# Designing an antibody Fv against a soluble P-type ATPase from Legionella

The target is a soluble P-type ATPase from Legionella, possibly one domain of the full protein.

Target sequence: MGHSMIKVNIPGFTDLTIHDVILDYNGTLAVDGLLITGVASELIELSKKVTIHVVTGDSLGTAKSELQGIPCNVLIVPPMEQGLAKQNYLQKLNAKETVSIGNGRNDQQVMKDSAVGILILGKEGTAVEALNAADIVVSNIFDAINLLQHPNRLLSTLRS

Starting Fv: VH: QITLKESGPTLVKPTQTLTLTCTFSGFSLDDYRTGVSWIRQPPGKALEWLASIYYHDYKRNNPSLKSRLTVTKDTSKNQVVLTMTNMDPVDTATYYCARLYFGPNSGRYSFVWGQGTLVTVSS VL: DIQMTQSPSSLSTSVGDRVTITCRASQGIYYSLAWYQQKPGKAPKLLIYAADKLESGVASRFSGSGSGTDFTFTISSLQPEDVATYFCQQYLVGLLTFGQGTKLEIK

Predicted complex (target, then binder):
């Protein structure tokens, strides 16, 4: 299915349509290059509805091997250019139909420009600027993915 | 009422290929939060994870064993098969299969083990 | 990979005593830690997951605590049937790793 998407329909409001999800790798999907247990299955299920993009500076090639078998696009970028690479990649997609998920490192502008920016709040804390760039804050990657799998919950969170 | 049973040879000669079958009941690999893992325990030593296979054929092998391991499944038969090439006496161990379950948020994790089968590698 | 180190390697104590076993991860694993009981000739049995959550059907005298790198397993009042080897396991990442085990005996 080349046209999967997540739609959130609110009577009386404009539909929110999500076609793409941009993710970091380390600190979001993985720890020290190794995929978090259970993330693979969640991404496979999510990929039935959206196109998944993983943008990373994975210099050791670990991301590609760990993501083998998951329907997603893996973009390896130079480590010093990750923020710009994510922004450029978002511009190649439809930003109004893209969700970005990350831990706030090099993600602030992408989160601001995406239709929805989801911040995964780490134990170390986060600068106020990262919090201000995000639309939603969750405590882990599973909560972020579950919001996309339950569109009414996503909608309720975004209404202020 | 989840059960798993390992079957296959109990004696293997060095350099031969080991094939073990895990037959299970009480769950299905159609649940995307469920997988089957193979773990071994050499006599008197720590447990070592070998491989896992999940819904949608996603699988990972222990990198320390490189390409010696192949894991496959037959969902219709409730079976998972481990193949391990080039067996050596150091691979003598009890081999277990286990159903793993992982959930979001709470770190929900469940690991239900089969009874295990001792595989001895000697000439 | 993430190394799991247990202490002590063996422990001998009396029925009714409090038992404490520790496990240290070589890097932070948050709460993604399980504790198992293994009796001789038997498969391991999951007792605790998520560092402190009791598996269904497990007696309440078993408990766990900790987060990050340092974890503790406790039996509040040792019973004769608790003689076994106990070990921890991290599951933060798919390369699952186990502690070497603690053999628990009764004096």
């Amino acid at each position: 299915m080349g046209h999967s998407m997540i739609k959130v329909n609110i009577p009386g409001f404009t539909d929110l349509t999500i076609h793409d999800v941009i993710l970091d790798y380390n600190g979001t999907l993985a720890v020290d290059g190794l995929l978090i247990t259970g993330v693979a299955s969640e991404l496979i299920e999510l990929s039935k509805k959206v196109t998944i993009h993983v943008v990373t500076g994975d210099s050791l090639g670990t991301a590609k091997s760990e993501l083998q078998g998951i329907p997603c696009n893996v973009l390896i970028v130079p480590p010093m250019e990750q923020g710009l690479a994510k922004q450029n990649y978002l511009q190649k997609l439809n930003a109004k139909e893209t969700v970005s998920i990350g831990n706030g490192r090099n993600d602030q502008q992408v989160m601001k420009d995406s239709a929805v920016g989801i911040l995964i709040l780490g134990k170390e804390g986060t600068a106020v600027e990262a919090l201000n760039a995000a639309d939603i804050v969750v405590s882990n990657i599973f909560d972020a993915i579950n919001l996309l799998q339950h569109p009414n919950r996503l909608l309720s969170t975004l209404r202020s | 009422q989840i059960t798993l049973k390992e079957s296959g040879p109990t004696l293997v000669k060095p350099t031969q290929t080991l094939t073990l079958t895990c037959t299970f009941s009480g769950f299905s690999l159609d649940d995307y939060r469920t997988g089957v893992s193979w773990i071994r325990q050499p006599p008197g030593k720590a447990l070592e994870w070998l491989a896992s296979i999940y819904y949608h054929d996603y699988k990972r092998n222990n990198p320390s064993l490189k390409s010696r391991l192949t894991v496959t499944k037959d969902t219709s038969k409730n079976q998972v098969v481990l193949t391990m090439t080039n067996m050596d006496p150091v691979d003598t161990a009890t081999y277990y299969c286990a159903r793993l379950y992982f959930g979001p948020n709470s770190g929900r994790y469940s690991f239900v083990w089969g009874q295990g089968t001792l595989v001895t590698v000697s000439s | 990979d993430i190394q799991m180190t247990q202490s002590p390697s063996s422990l001998s104590t009396s029925v009714g005593d409090r038992v404490t076993i520790t496990c240290r991860a070589s890097q932070g694993i948050y709460y993604s830690l399980a504790w198992y009981q293994q009796k001789p000739g038997k498969a391991p049995k999951l007792l605790i997951y998520a560092a402190d959550k009791l598996e269904s059907g497990v007696a309440s005298r078993f408990s766990g605590s900790g987060s990050g790198t340092d974890f503790t397993f406790t039996i509040s009042s040792l019973q004769p049937e608790d003689v076994a080897t106990y070990f921890c396991q991290q599951y933060l990442v798919g390369l699952l790793t186990f502690g070497q085990g603690t053999k628990l005996e009764i004096k």

The site centres on a target loop, Val31 to Gly38, and the following helix, which carries Glu42 and Glu45. Target Glu66 and Lys123 flank it. Binder residues are labelled heavy or light, and numbering is sequential along each chain. All structures and effects here come from computational prediction, not measurement.

## Heavy H56D and light G94Y

Heavy His56 rests against target Ile44, while light Gly94 hydrogen-bonds through its backbone to target Leu35 and Thr37. The swaps are predicted to improve binding, and this variant becomes the parent sequence, the base for further swaps.

Heavy Asp56 keeps its contact. Light Tyr94 retains the backbone bonds, covers target Leu35 to Gly38 and Ala40, and bonds to the target backbone from Gly38 to Ala40. This broad fit probably helps, though neither swap is tested alone.

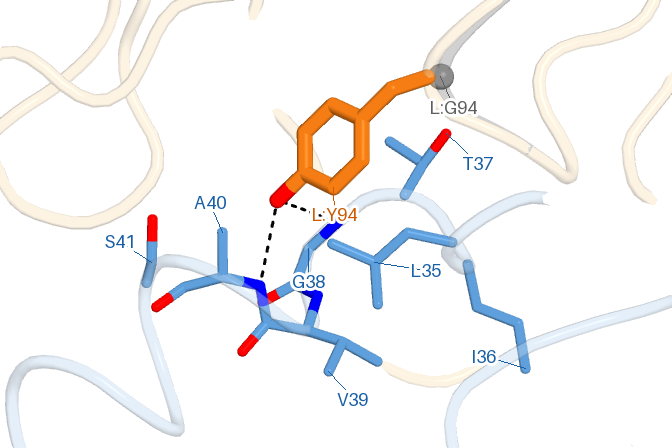
Light G94Y, old residue in gray and new in orange, with target Leu35 to Ser41 in blue. Throughout, dashed lines are the polar contacts of just the one model drawn; the discussion ignores those that don't recur across predictions.

## Heavy R60L and P104M, light Y91Q

Heavy Arg60 forms a salt bridge with target Glu66, heavy Pro104 touches target Phe142, and the light Tyr91 backbone bonds to target Thr37. The result is a predicted loss.

The bridge disappears, heavy Met104 reaches additional residues, and light Gln91 keeps its bond. Light Tyr94 loses packing against target Ile36 and Thr37, which may contribute.

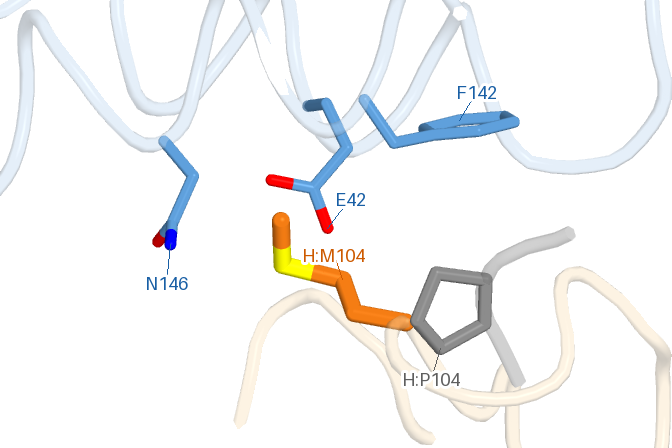
Heavy P104M with target Glu42, Phe142 and Asn146.

## Heavy Y58H and F102I, light L92I and V93T

Heavy Tyr58 contacts target Ala40, Ile70 and the Glu66 backbone, and heavy Phe102 lies against target Thr37. Light Leu92 and Val93 bond to that threonine and together cover target Val31, Leu34 and Leu35. The variant is predicted to impair binding severely.

No reliable pose emerges. Branching close to the backbone, as in isoleucine and threonine, might disturb the fit, but no single swap can be blamed.

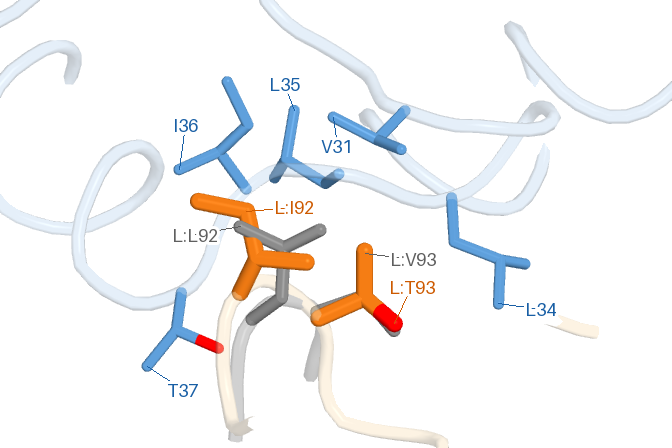
Light V93T and L92I with target Val31 and Leu34 to Thr37.

## Heavy F102Q, light Y91N, L92N and Y94R

All four original residues contact target Thr37. Replacing them is predicted to be harmful.

The Fv docks differently. Light Arg94 pairs with target Glu42 and Glu45, heavy Gln102 bonds to the target Leu35 backbone, and the asparagines touch little. The new salt bridges apparently cannot replace the light chain's hold on the loop.

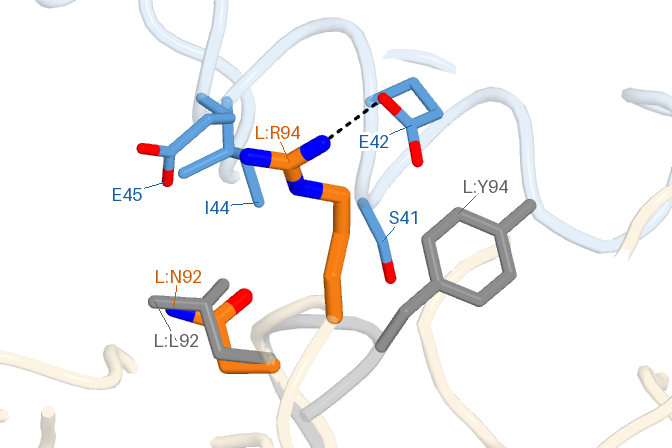
Light Y94R and L92N by target Ser41, Glu42, Ile44 and Glu45, with the old binder superimposed on the new pose.

## Heavy R33Q, F102S and N105Y

Heavy Arg33 pairs with target Glu42, heavy Phe102 meets target Thr37, and heavy Asn105 grazes the area around target Phe142. A large predicted loss follows.

The variant cannot be placed with confidence. Serine may be too small and polar to stand in for the phenyl ring, though the other swaps could matter too.

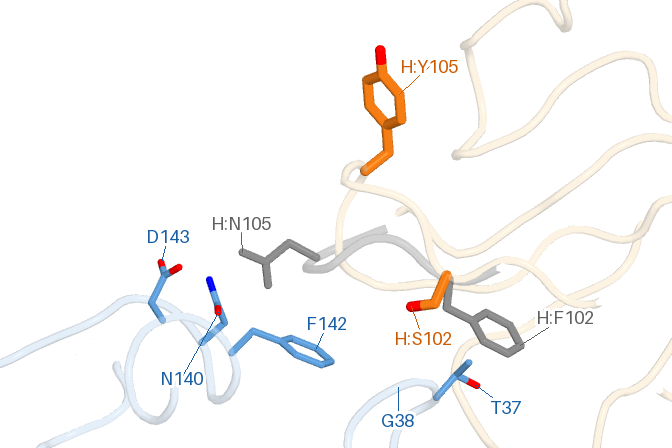
Heavy N105Y and F102S overlaid on the earlier pose, with target Thr37, Gly38 and Phe142.

## Heavy Y55A and N105S, light L92F and Y94E

Heavy Tyr55 hydrogen-bonds to target Glu45 and Lys48, heavy Asn105 is peripheral, and light Leu92 and Tyr94 hold the target loop. These swaps are predicted to impair binding.

Heavy Ala55 loses contact, heavy Ser105 stays peripheral, and light Phe92 adds target Ile36. Light Glu94 keeps its backbone bonds but packs against only target Thr37. Losing the two tyrosine rings is a plausible cost.

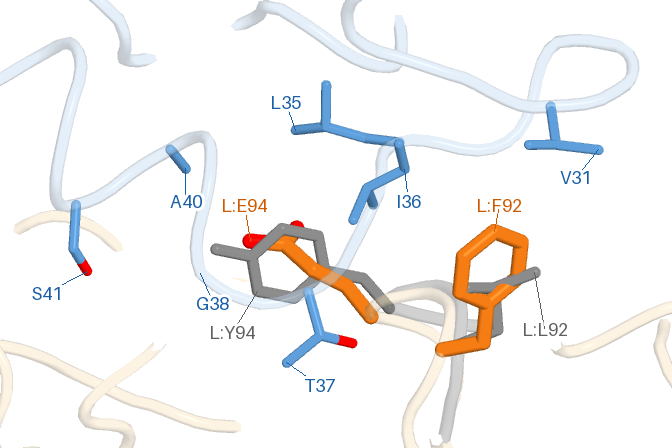
Light Y94E and L92F with target Val31, Leu35 to Gly38 and Ala40.

## Heavy Y32N, Y55K and P104Q, light V93M

Both heavy tyrosines touch target Glu45, heavy Pro104 meets target Phe142, and light Val93 sits against target Leu34 and Leu35. The combination is predicted to be very harmful.

With no dependable pose, contacts cannot explain the result.

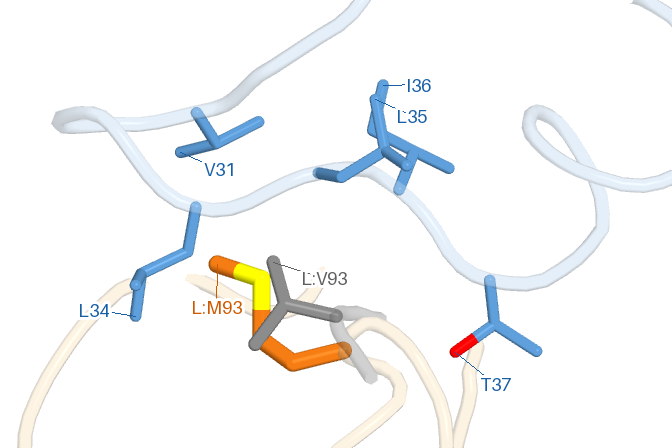
Light V93M with target Val31 and Leu34 to Thr37.

## Heavy R60Y and light Y94E

Heavy Arg60 pairs with target Glu66, and light Tyr94 spans the junction of loop and helix. The predicted loss is large.

The pose shifts, with heavy Tyr60 hydrogen-bonding to target Glu66 while heavy Asp56 and Tyr58 each lose a contact. Light Glu94 again covers little, suggesting that a flexible charged side chain substitutes poorly for the ring.

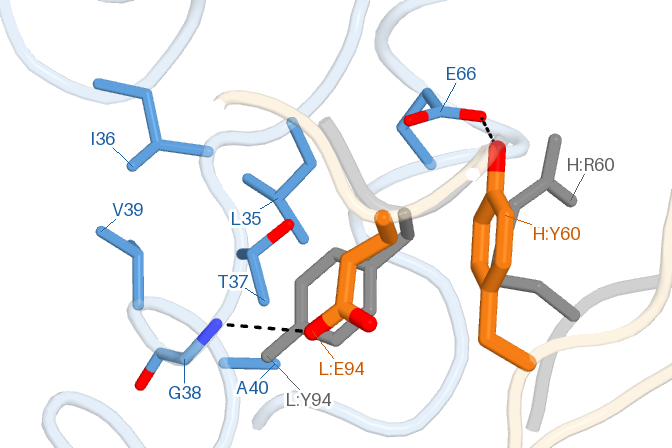
Light Y94E and heavy R60Y with target Leu35 to Ala40 and Glu66.

## Heavy Y58M and N105T, light V93M

Heavy Tyr58 lies on target Ala40 and Ile70, heavy Asn105 brushes target Phe142, and light Val93 meets target Leu34 and Leu35. Binding is predicted to be greatly impaired.

The pose is uncertain. Methionine cannot reproduce tyrosine's hydroxyl bond and is longer than valine, so either methionine could be at fault.

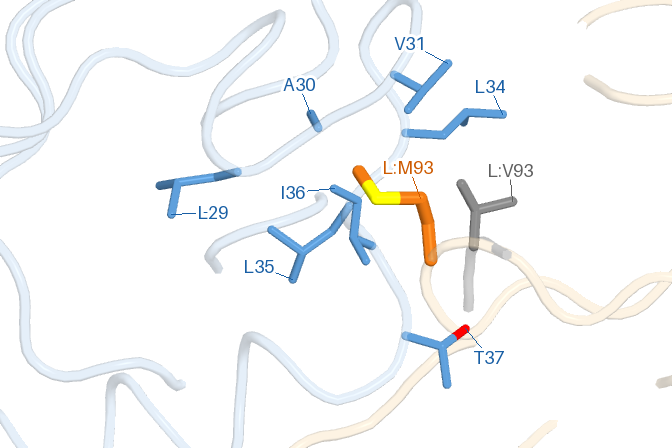
Light V93M overlaid on the earlier pose, with target Leu29 to Val31 and Leu34 to Thr37.

## Heavy Y58V and N105Y, light V93W

The same three residues change, starting from the same contacts. This variant also gives a large predicted loss.

Again there is no trustworthy pose. Tryptophan may crowd the target loop, and valine may leave a gap beside target Ile70.

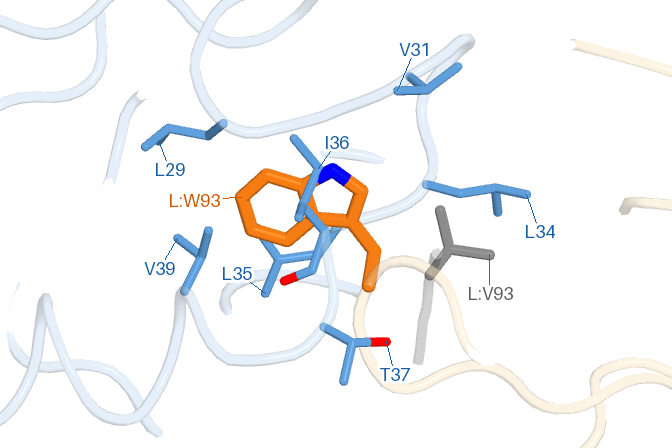
Light V93W overlaid on the earlier pose, with target Val31, Leu34 to Thr37 and Val39.

## Heavy R33G and Y58L, light Y94R

Heavy Arg33 pairs with target Glu42, while heavy Tyr58 and light Tyr94 both touch target Ala40. The swaps are predicted to be strongly harmful.

No convincing complex is modelled, perhaps because two rings that combine packing with hydrogen bonding vanish together.

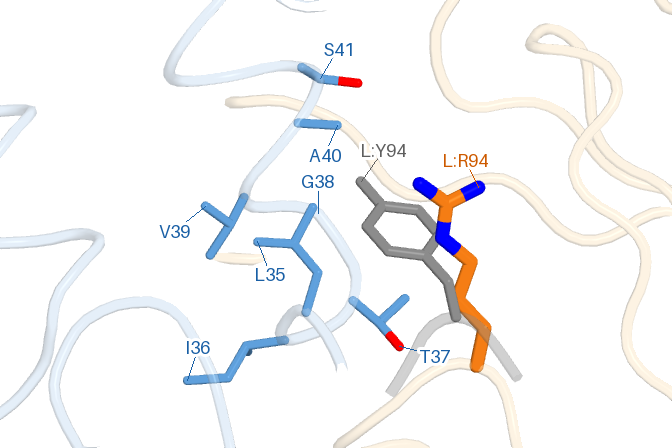
Light Y94R with target Leu35 to Ser41.

## Heavy Y32F, N105S and F111M, light Y30D

Heavy Tyr32 touches target Ser41 and Glu45, heavy Asn105 and Phe111 make little or no contact, and light Tyr30 leans on target Lys123. The outcome is a predicted gain, and all four swaps enter the parent sequence.

Light Asp30 now forms a salt bridge with target Lys123, while the three new heavy residues have no stable contacts. Charge pairing is the likeliest explanation, although it is not isolated.

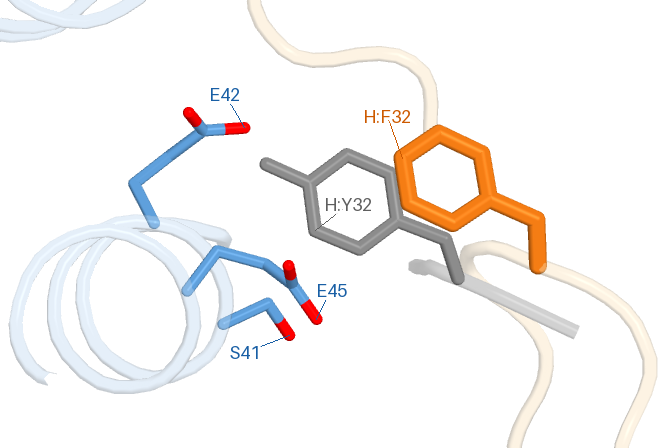
Heavy Y32F with target Ser41, Glu42 and Glu45.

## Heavy G35A and F102H

Heavy Gly35 has no lasting target contact, whereas heavy Phe102 covers target Thr37 and Gly38. The pair is predicted to impair binding sharply.

The pose is unresolved. The more polar histidine may pack poorly, or the added methyl may disturb the Fv internally.

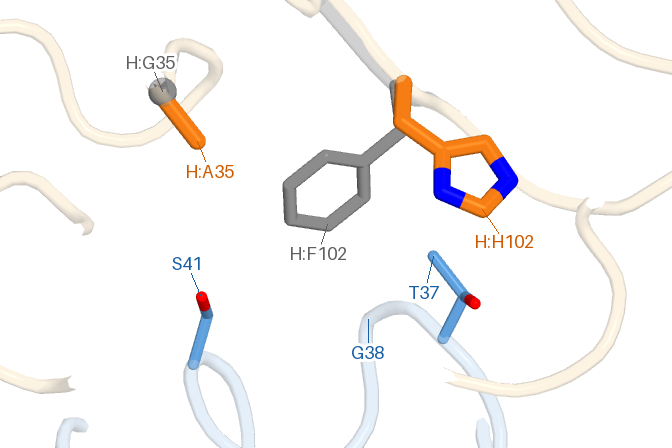
Heavy F102H and G35A overlaid on the earlier pose, with target Thr37, Gly38 and Ser41.

## Light L92Y and Y94L

Light Leu92 bonds backbone to backbone with target Thr37, as light Tyr94 does with target Leu35. Swapping both brings a large predicted loss.

The pose moves, light Tyr92 disengages, and light Leu94 touches only target Thr37. These side chains probably help position the backbone for bonding.

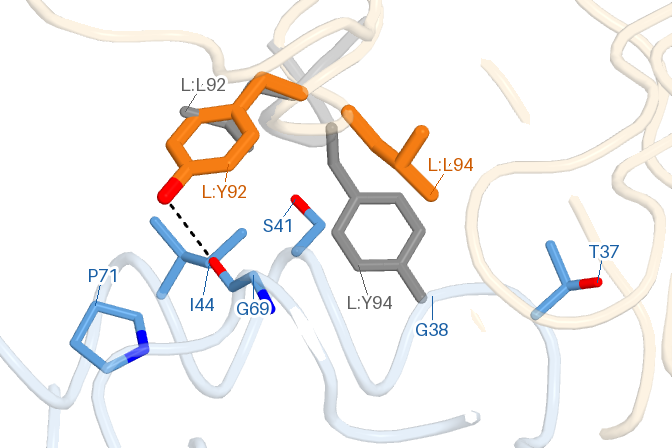
Light Y94L and L92Y by target Thr37, Gly38, Ser41 and Ile44, with the old binder superimposed on the new pose.

## Heavy L29M and F102H

Heavy Leu29 makes no consistent contact, and heavy Phe102 rests on target Thr37 and Gly38. This variant is predicted to be very harmful.

It too lacks a reliable pose. Two such results with different companion swaps point toward the histidine, without proving it responsible.

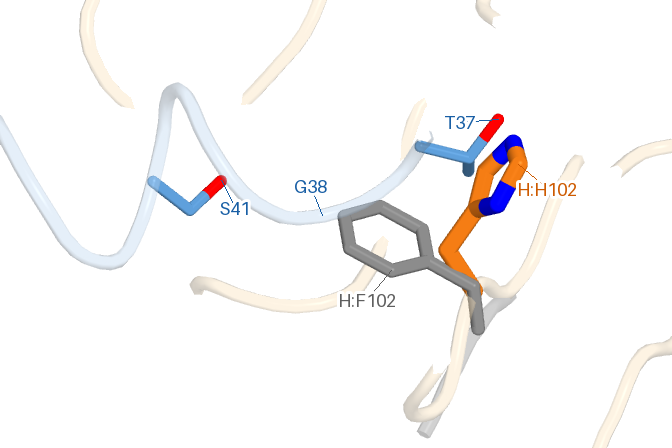
Heavy F102H overlaid on the earlier pose, with target Thr37, Gly38 and Ser41.

## Heavy T34V, R60A and G103L

Of these residues, only heavy Arg60 steadily engages the target, at Glu66. The swaps are predicted to be helpful and join the parent sequence.

None of the new residues makes a stable contact. Heavy Lys66, in the framework, gains a hydrogen bond to target Ser65, while the salt bridges to target Glu66 and Glu42 both disappear. The contacts do not explain the gain, but those bridges appear dispensable here.

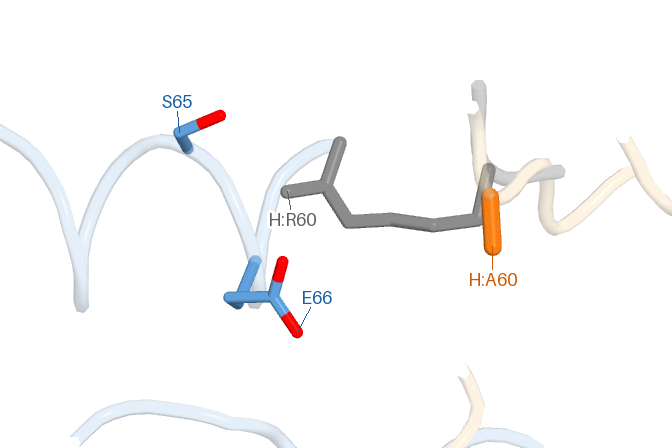
Heavy R60A with target Ser65 and Glu66.

## Heavy F32Y and P104F

In this parent sequence, heavy Phe32 touches target Ser41 and heavy Pro104 touches target Phe142. The swaps are predicted to be harmless but bring no gain, so they are not kept.

Heavy Tyr32 bonds through its backbone to target Ser41, and heavy Phe104 meets target Asn140 and Phe142. Both positions seem to allow some variation.

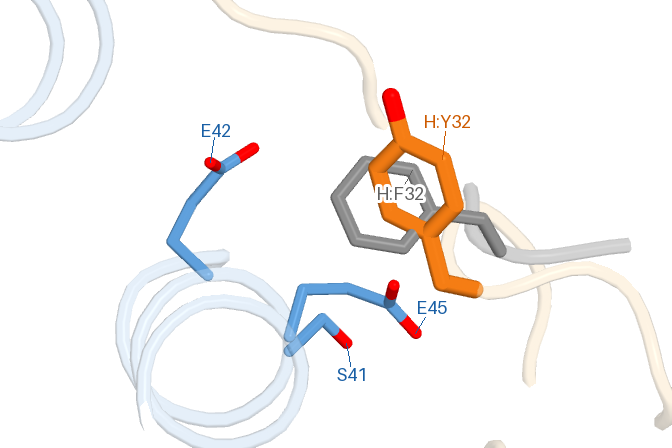
Heavy F32Y with target Ser41, Glu42 and Glu45.

## What the target wants from a binder

The best design carries heavy Y32F, T34V, H56D, R60A, G103L, N105S and F111M with light Y30D and G94Y. It has a confidently modelled interface and is predicted to bind far better than the start.

Final Fv: VH: QITLKESGPTLVKPTQTLTLTCTFSGFSLDDFRVGVSWIRQPPGKALEWLASIYYDDYKANNPSLKSRLTVTKDTSKNQVVLTMTNMDPVDTATYYCARLYFLPSSGRYSMVWGQGTLVTVSS VL: DIQMTQSPSSLSTSVGDRVTITCRASQGIDYSLAWYQQKPGKAPKLLIYAADKLESGVASRFSGSGSGTDFTFTISSLQPEDVATYFCQQYLVYLLTFGQGTKLEIK

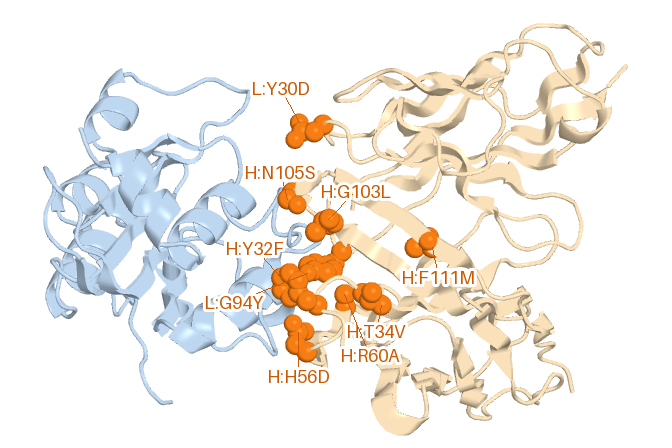
The final complex, target pale blue and binder pale orange, with side chains that differ from the start as orange spheres.

The predictions favor a light CDR3 whose backbone, from positions 91 to 94, hydrogen-bonds to target Leu35 and Thr37. They favor leucine at light 92, compact valine at light 93 and tyrosine at light 94, where the target loop meets the helix. Around this core, the preferred design has aromatic heavy Tyr58 against target Ala40 and Ile70, nonpolar heavy Phe102 over target Thr37 and Gly38, and acidic light Asp30 beside target Lys123.

The predictions argue against charged residues or leucine at light 94, larger side chains at light 93, and replacing heavy Tyr58 or Phe102. They leave more freedom at heavy 32, 60, 104 and 105. Since every variant combines swaps, these preferences are inferences, but preserving the fit around target Thr37 appears to matter more than accumulating salt bridges.